# Reading a nanobody interface on a Streptomyces DUF6299 protein

The target is a DUF6299 domain-containing protein from Streptomyces, possibly just one domain of it.

Target sequence: MTETVTVDAPARLAADGNVTVSGTYRCADSKGPTFVSSSIGQKDSTNRYAIGGTVAECDGKVHRWENKSKPAPATLKRGKADVEATIVELRPMEGLGGLPLPHFHAALKKNVTLSKA

The binder is a 124-residue nanobody, numbered sequentially along its chain.

Starting sequence: QVQLVESGGGLVQAGGSLKVSCAASGRTSSIYLTAWFRQAPGKEREFVSGIDRDGSTYYADSVKGRFTISRDNTKNTVSLQMDSLKPEDTAVYYCAALDLFEVVGRFGGGLTYWGQGTQVTVSS

Structure prediction before any mutation:
């Protein structure tokens, strides 16, 4: 089965500075807590900003995700941007007494427009 | 950005006890897991113990029953109580923390932040 994450265009920038990114995901065979993590960046800035996280259900079915947060410092502007999204699991490691470590199911980088919300 | 600072290392006789502590500062609210690793000279760094946001605790087989990990959320401190110490426990002990939301969409793993380490020496 192919695990996937997609990113909707456009991403949204609200007047209060909150950024919303969204999309779909599909994952399977998760043994621990799993999330859709995302970040956004713009070409005229060297900084990337983490935008929330969505708890993921890895049942083999397609679900939607939506992450929203207010980056600090707030330097994002309307226009071209890119979003990176990942499906990351905290997978219990058998040989480490069950210590949960990151396991990545899927990733996507997509150019989007950051539009007024 | 999180900074981790270990303290409490020292010299102790075999059979004795020692407590090491890891103080976290900065944006600590996104830390999901804090763990202790140790490295003896000429050896690879190895896992010792960990504690997650739920309070679940994890131990390497070599330390189960002798070491106890705990967390004080009011001080942002994770501590490792080490009892019945053996010469083979001699190592630099490192605190490390995992922050899922600082992963910016790249494949990769491991712990996000590491401390400088504190020396524990167990004499026979």
């Amino acid at each position: 089965m192919t695990e996937t994450v997609t990113v909707d265009a456009p991403a949204r920038l609200a007047a209060d500075g909150n950024v919303t990114v969204s999309g779909t995901y599909r994952c399977a065979d998760s043994k621990g807590p799993t999330f859709v993590s995302s970040s956004i960046g713009q070409k005229d800035s060297t900084n990337r900003y983490a935008i929330g996280g969505t708890v993921a259900e890895c049942d083999g079915k397609v679900h939607r995700w939506e992450n929203k947060s207010k980056p600090a410092p707030a330097t994002l502007k309307r226009g071209k941007a890119d979003v990176e999204a990942t499906i990351v699991e905290l997978r219990p490691m058998e040989g480490l007494g069950g210590l949960p470590l990151p396991h990545f199911h899927a990733a996507l980088k997509k150019n989007v427009t950051l539009s007024k919300a | 950005q999180v900074q981790l600072v270990e303290s409490g290392g020292g010299l102790v006789q075999a059979g004795g006890s020692l407590k090491v502590s890891c103080a976290a500062s900065g944006r600590t609210s996104s830390i999901y897991l804090t763990a202790w690793f140790r490295q003896a000279p000429g050896k690879e760094r190895e896992f010792v113990s960990g504690i997650d946001r739920d309070g679940s605790t994890y131990y390497a087989d070599s330390v189960k029953g002798r070491f106890t990990i705990s967390r004080d959320n009011t001080k942002n401190t994770v501590s490792l109580q080490m009892d019945s110490l053996k010469p083979e426990d001699t190592a630099v002990y490192y605190c490390a923390a995992l922050d899922l939301f600082e992963v910016v969409g790249r494949f990769g793993g491991g712990l996000t932040y590491w401390g400088q380490g504190t020396q524990v020496t167990v004499s026979s």

The site combines a strand surface, including target Ser37, Glu84 and Thr86, with a greasy stretch from Leu96 to Phe104. The binder meets it through all three CDR loops and framework Phe47.

Every structure and outcome here is computed, not measured. Mutations always refer to the binder, and each variant is compared with the reference, the best design so far.

## 1. Position 101

In CDR3, Phe101 rests against target Gly52 and Gly53. If the reference acquires p.Phe101Met, which way does predicted binding move?

Upward, and this variant becomes the reference. Met101 only grazes target Ala50, while binder Leu33 gains target Pro100 and binder Leu100 loses target Phe35. A flexible side chain may let the loop settle better, though the contacts offer no clear explanation.

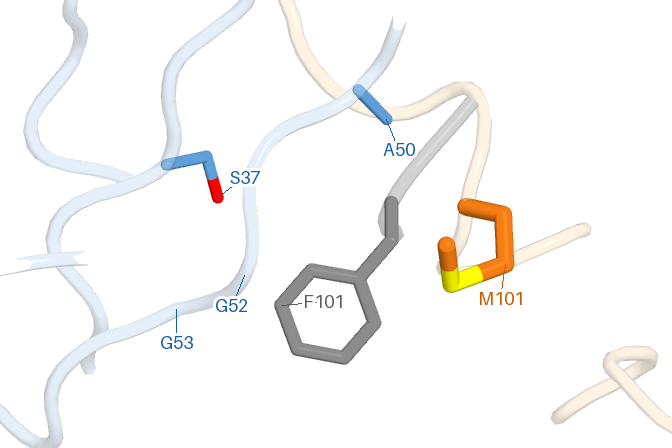
The p.Phe101Met mutation beside target Ser37, Ala50, Gly52 and Gly53, with the old side chain gray, the new one orange and target residues blue. Dashes in these pictures mark polar contacts in a single prediction; the text follows the consensus of the predictions, so the two can differ.

## 2. Positions 33, 100 and 105

Binder Leu33 packs against target Leu99 and Pro100, Leu100 meets target Leu90, and Gly105 brushes target Phe104. Would p.Leu33Trp, p.Leu100Lys and p.Gly105Trp hurt binding?

Yes, they are predicted to hurt badly. The complex cannot be placed reliably. Bulky indoles may crowd the interface, and lysine brings charge to a greasy contact, but the effects cannot be separated.

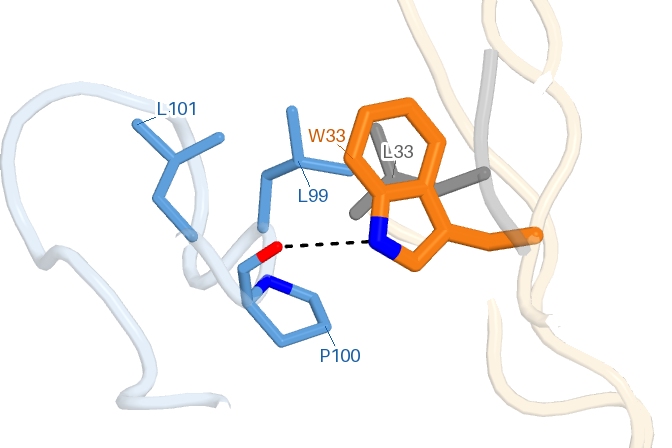
The p.Leu33Trp mutation with target Leu99, Pro100 and Leu101.

## 3. Positions 32, 33 and 100

In CDR1, Tyr32 lies against target Leu90 and Pro100, and Leu33 against Leu99 and Pro100. Binder Leu100 also meets target Leu90. Do p.Tyr32Met, p.Leu33Ala and p.Leu100Phe make the association less stable?

Yes, modelled stability falls. Met32 and Phe100 find no lasting partner, and Ala33 hardly reaches target Leu99. Binder Phe37 gains target Leu96, but Phe47 loses Leu99 and Val103 loses Phe104. The replacements are all nonpolar, so shape probably matters too.

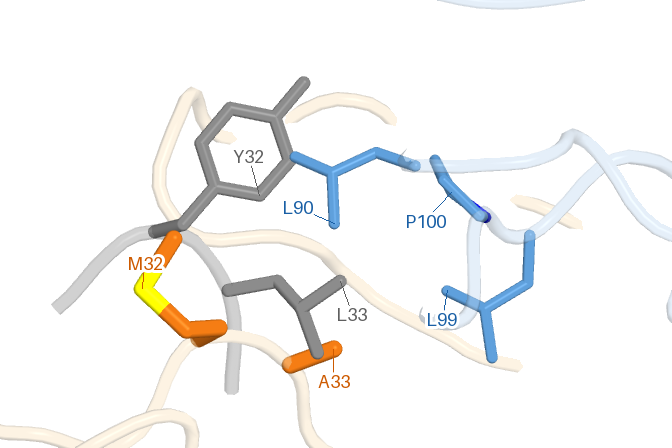
The p.Tyr32Met and p.Leu33Ala mutations with target Leu90, Leu99 and Pro100.

## 4. Position 111

Binder Leu111, in CDR3, lightly touches target Leu101. Where would p.Leu111Ile send predicted binding?

Downward. Ile111 keeps no steady contact and the pose shifts: binder Tyr32 gains a hydrogen bond to the backbone of target Pro100, while Leu33 loses its packing there. Isoleucine branches closer to the backbone, which may spoil its reach.

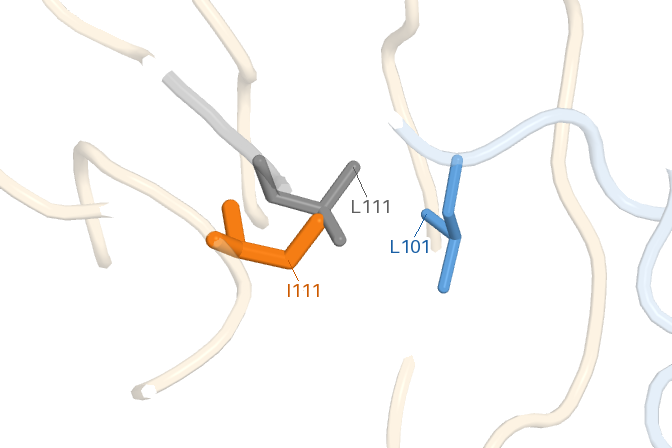
The p.Leu111Ile mutation with target Leu101.

## 5. Position 58

In CDR2, Tyr58 covers target Gly98, Leu99 and Pro100. Would p.Tyr58Leu hurt the binder's grip?

Yes, the predicted loss is large, and no trustworthy pose remains. This mutation stands alone, so the loss belongs to it. A flat ring probably suits the exposed glycine backbone and the proline in a way that branched leucine cannot.

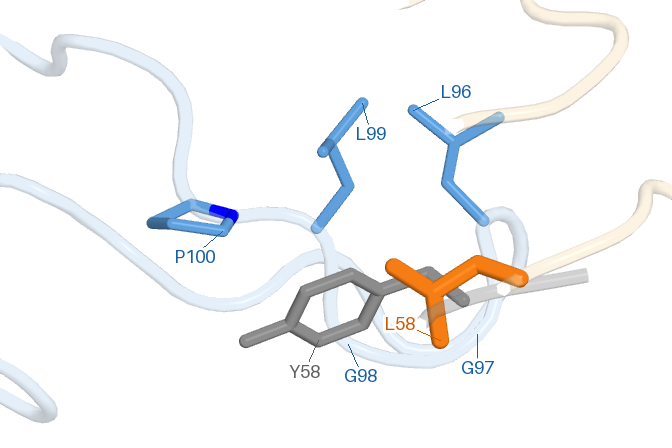
The p.Tyr58Leu mutation beside target Leu96 through Pro100.

## 6. Positions 33, 58 and 104

Binder Leu33 and Tyr58 share target Leu99 and Pro100, while Val104 sits against target Ser37, Ser38 and Glu84. Do p.Leu33Phe, p.Tyr58Asn and p.Val104Ala destabilize the association?

Yes, computed stability drops sharply, leaving the pose uncertain. Removing the Tyr58 ring could be enough, since small, polar asparagine offers little packing surface. The other mutations cannot be judged separately.

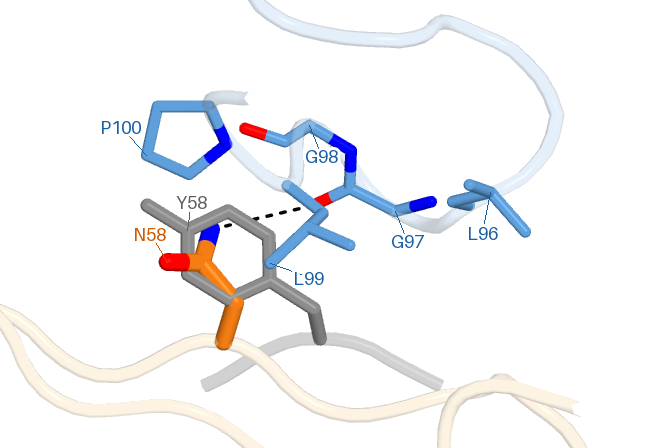
The p.Tyr58Asn mutation beside target Leu96 through Pro100.

## 7. Positions 32, 58 and 98

Binder Tyr32 meets target Leu90 and Pro100, Tyr58 spans target Gly98 to Pro100, and Leu98 meets target Pro102. With p.Tyr32Leu, p.Tyr58Asp and p.Leu98Lys, which way does binding go?

Far downward, by prediction, and no dependable pose emerges. Charges are costly to bury against nonpolar residues, and the Tyr58 ring is again missing. Either could account for the result.

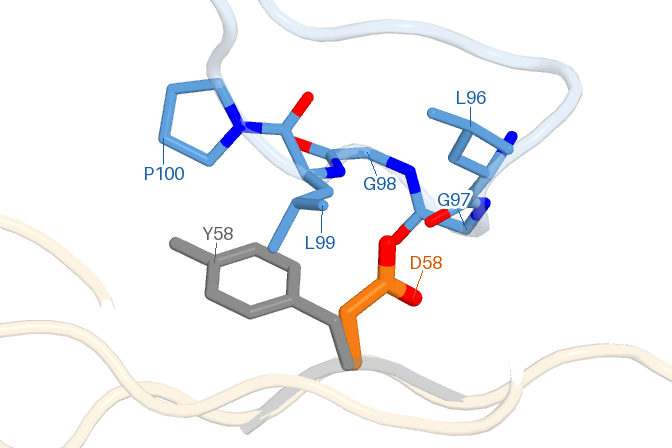
The p.Tyr58Asp mutation, laid onto the reference pose, beside target Leu96 through Pro100.

## 8. Positions 33, 105 and 111

Binder Leu33 contacts target Leu99 and Pro100, while Gly105 skims target Phe104 and Leu111 skims target Leu101. Would p.Leu33Val, p.Gly105Leu and p.Leu111Phe hurt binding?

No, they are expected to help, and all carry into the new reference. Val33 keeps target Leu99, Phe111 packs against target Leu101, and Leu105 grazes target Ser39, Arg48 and Glu84. Binder Phe107 also gains Glu84 and Thr86. The longer reach of Phe111 plausibly contributes, though no mutation is isolated.

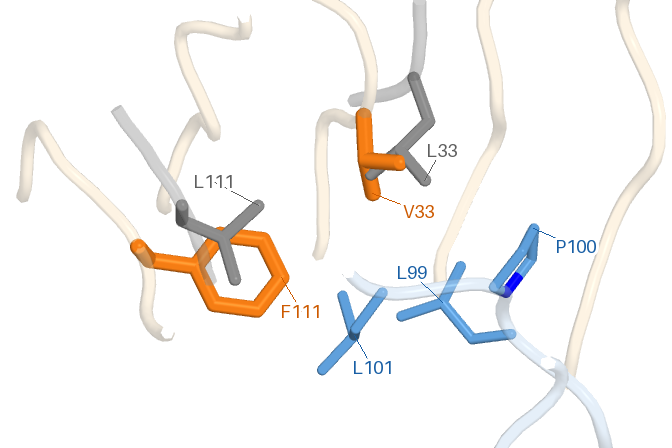
The p.Leu33Val and p.Leu111Phe mutations with target Leu99, Pro100 and Leu101.

## 9. Positions 107, 108 and 112

Binder Phe107 lies on target Glu84, Thr86 and Ala107. Gly108 brushes target Pro102 and Phe104, and Thr112 has no steady partner. Do p.Phe107Tyr, p.Gly108Leu and p.Thr112Ser make the complex less stable?

No, it is predicted to be more stable, and the reference takes all three. Tyr107 hydrogen-bonds to target Glu84 while packing against it, Thr86 and Phe104. Leu108 still only brushes the target, and Ser112 stays clear. Binder Leu98 gains target Leu101, and Leu105 packs against Arg48. A hydroxyl paired with a carboxylate is an appealing explanation, but the credit belongs to the set.

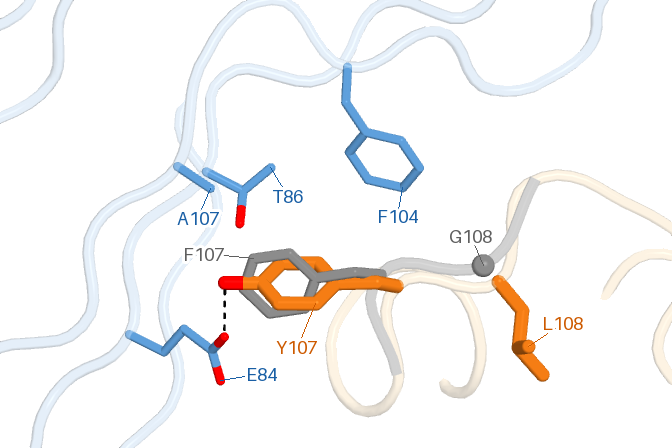
The p.Phe107Tyr and p.Gly108Leu mutations with target Glu84, Thr86, Phe104 and Ala107.

## 10. Positions 33, 101 and 111

Binder Val33 touches target Leu99, Met101 now packs against target Ala50, and Phe111 against target Leu99 and Leu101. Which way would p.Val33Leu, p.Met101Phe and p.Phe111Leu move predicted binding?

Steeply downward. Leu33 and Phe101 keep the same partners, but Leu111 loses its hold and the pose shifts. Binder Leu98, Val103 and Leu105 lose target Leu101, Pro102 and Ala50, respectively. The missing ring at 111 is a likely contributor, though phenylalanine at 101 also ranked below methionine earlier.

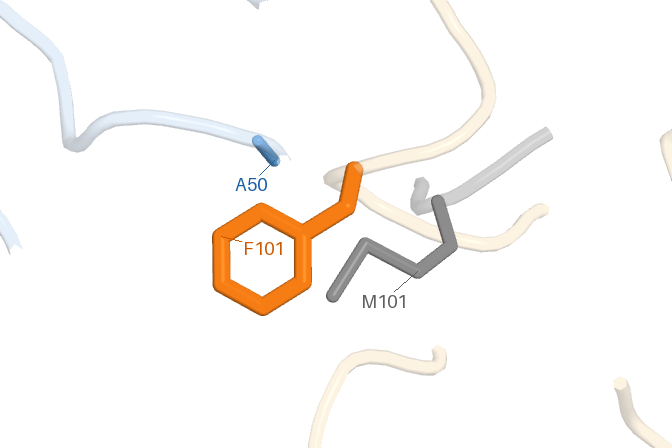
The p.Met101Phe mutation with target Ala50.

## 11. Positions 33, 103 and 104

Binder Val33 rests on target Leu99, Val103 on target Pro102 and Phe104, and Val104 on target Ser37. Would p.Val33Leu, p.Val103Leu and p.Val104Leu hurt?

Yes, the predicted penalty is large. Each leucine keeps the valine's partners, and only the contact between binder Leu98 and target Leu101 disappears. The contacts hardly explain so great a drop, although the extra bulk may strain a snug fit.

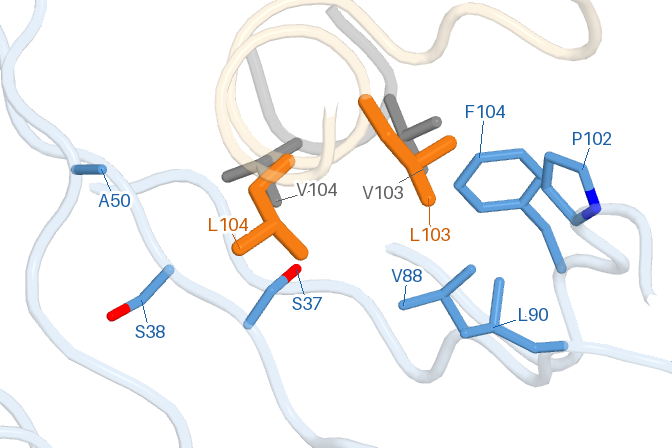
The p.Val103Leu and p.Val104Leu mutations with target residues including Ser37, Pro102 and Phe104.

## 12. Position 109

Binder Gly109 sits just within reach of target Leu101, Pro102 and Phe104. Does p.Gly109Val make the association less stable?

No, modelled stability rises, and this variant becomes the reference. Val109 packs against target Phe104. A compact hydrophobic side chain probably fills space that glycine leaves empty, and it may also steady the loop.

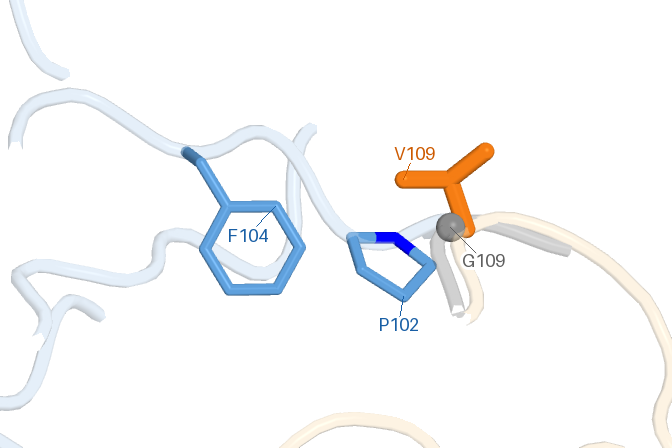
The p.Gly109Val mutation with target Pro102 and Phe104.

## 13. Positions 50, 105 and 108

Binder Gly50, in CDR2, grazes target Leu99. Leu105 packs against target Ala50, and Leu108 brushes target Pro102. Where do p.Gly50Leu, p.Leu105Phe and p.Leu108Asn take predicted binding?

A long way down, with no credible pose to inspect. There may be no room for a side chain at binder position 50, but a larger residue at 105 or a polar one at 108 could also be responsible.

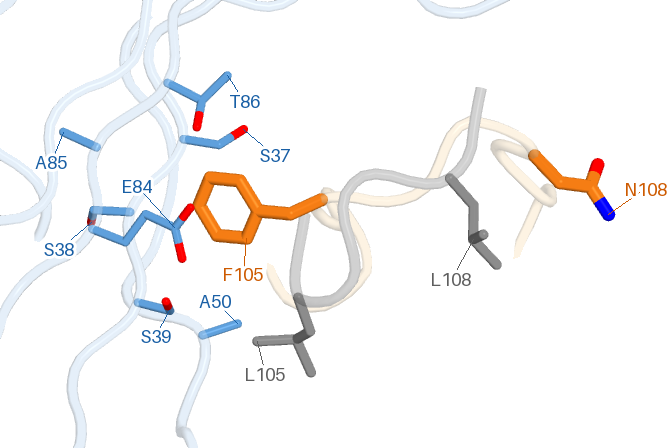
The p.Leu105Phe and p.Leu108Asn mutations with target residues including Ser37, Ala50, Glu84 and Thr86.

## 14. Position 52

Binder Asp52, in CDR2, makes only glancing contact with target Pro100. Would p.Asp52Gly hurt binding?

No, the prediction shows no real effect, and the reference keeps Asp52. Gly52 has no steady contact, while binder Leu100 picks up target Leu90. The aspartate seems to contribute little.

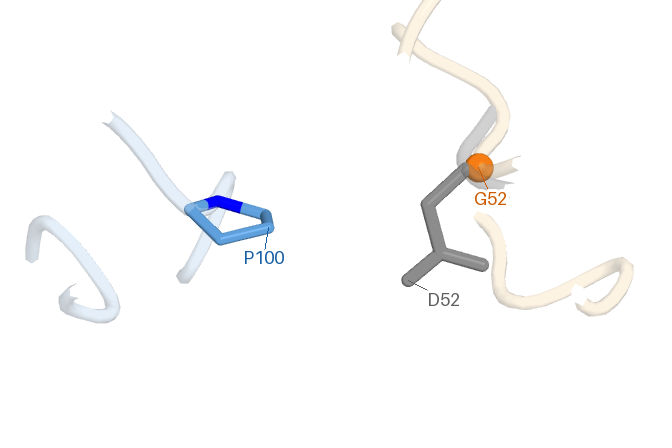
The p.Asp52Gly mutation with target Pro100.

## 15. Positions 50, 101 and 107

Binder Gly50 skims target Leu99, and Met101 meets target Ala50. Tyr107 hydrogen-bonds to target Glu84 and lies on Thr86 and Phe104. Do p.Gly50Asn, p.Met101Leu and p.Tyr107Gly weaken the association?

Yes, computed stability falls heavily, and the binder has no reliable placement. Glycine at 107 can supply neither the ring nor the hydrogen bond. Crowding at binder position 50 is again possible but unproven.

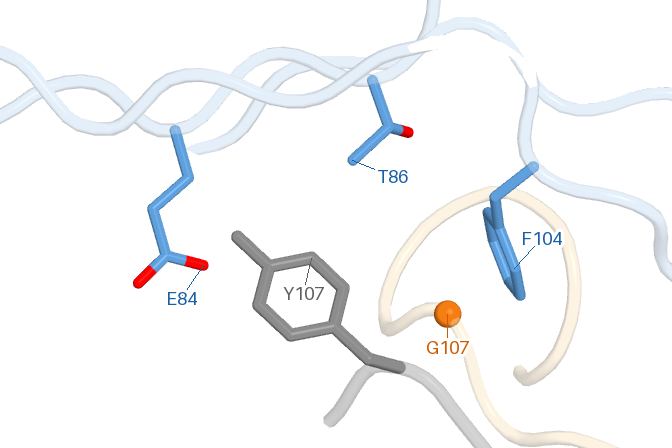
The p.Tyr107Gly mutation with target Glu84, Thr86 and Phe104.

## 16. Positions 33, 103 and 107

Binder Val33 contacts target Leu99, Val103 contacts Pro102 and Phe104, and Tyr107 engages Glu84, Thr86 and Phe104. With p.Val33Tyr, p.Val103Ser and p.Tyr107Arg, which way does predicted binding move?

Downward. Tyr33 packs along target Leu99 to Leu101 and hydrogen-bonds to the Pro100 backbone. Arg107 forms a salt bridge with Glu84 and packs against Phe104 and Ala107. However, Ser103 barely reaches its partners, binder Tyr32 loses target Leu90 and Pro100, and Leu98 loses Pro102. New contacts from binder Phe37 and Leu100 apparently do not make up for that displaced packing.

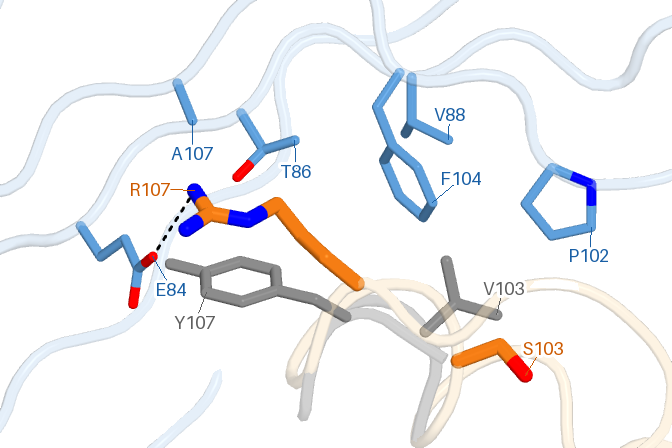
The p.Tyr107Arg and p.Val103Ser mutations with target residues including Glu84, Thr86, Pro102 and Phe104.

## What this target wants

The best design is variant 12, which ranks far above the start and has a confidently predicted interface. It carries p.Leu33Val, p.Phe101Met, p.Gly105Leu, p.Phe107Tyr, p.Gly108Leu, p.Gly109Val, p.Leu111Phe and p.Thr112Ser.

Final sequence: QVQLVESGGGLVQAGGSLKVSCAASGRTSSIYVTAWFRQAPGKEREFVSGIDRDGSTYYADSVKGRFTISRDNTKNTVSLQMDSLKPEDTAVYYCAALDLMEVVLRYLVGFSYWGQGTQVTVSS

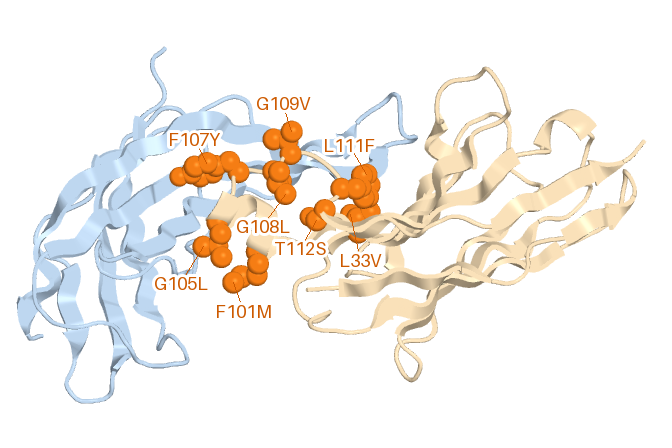
The whole final complex, with the target pale blue, the binder pale orange and side chains that differ from the start as orange spheres.

The predictions favor close nonpolar packing along target Leu96 to Phe104. Aromatic binder residues cover much of it: Tyr58 over Gly98 to Pro100, Tyr32 on Leu90 and Pro100, Phe47 on Leu96 and Leu99, and Phe111 on Leu99 and Leu101. Compact valines suit binder positions 33, 103 and 109, with Leu98 against target Pro102.

On the neighbouring surface, they favor binder Val104 against target Ser37, Met101 and Leu105 against target Ala50, and Tyr107 offering both a ring and a hydroxyl near target Glu84.

The clearest things to avoid, from single mutations, are losing the ring at 58 and placing isoleucine at 111. Combined mutations also caution against charges on the greasy stretch, side chains at binder position 50, enlarging the valines, and trading established packing for new polar contacts.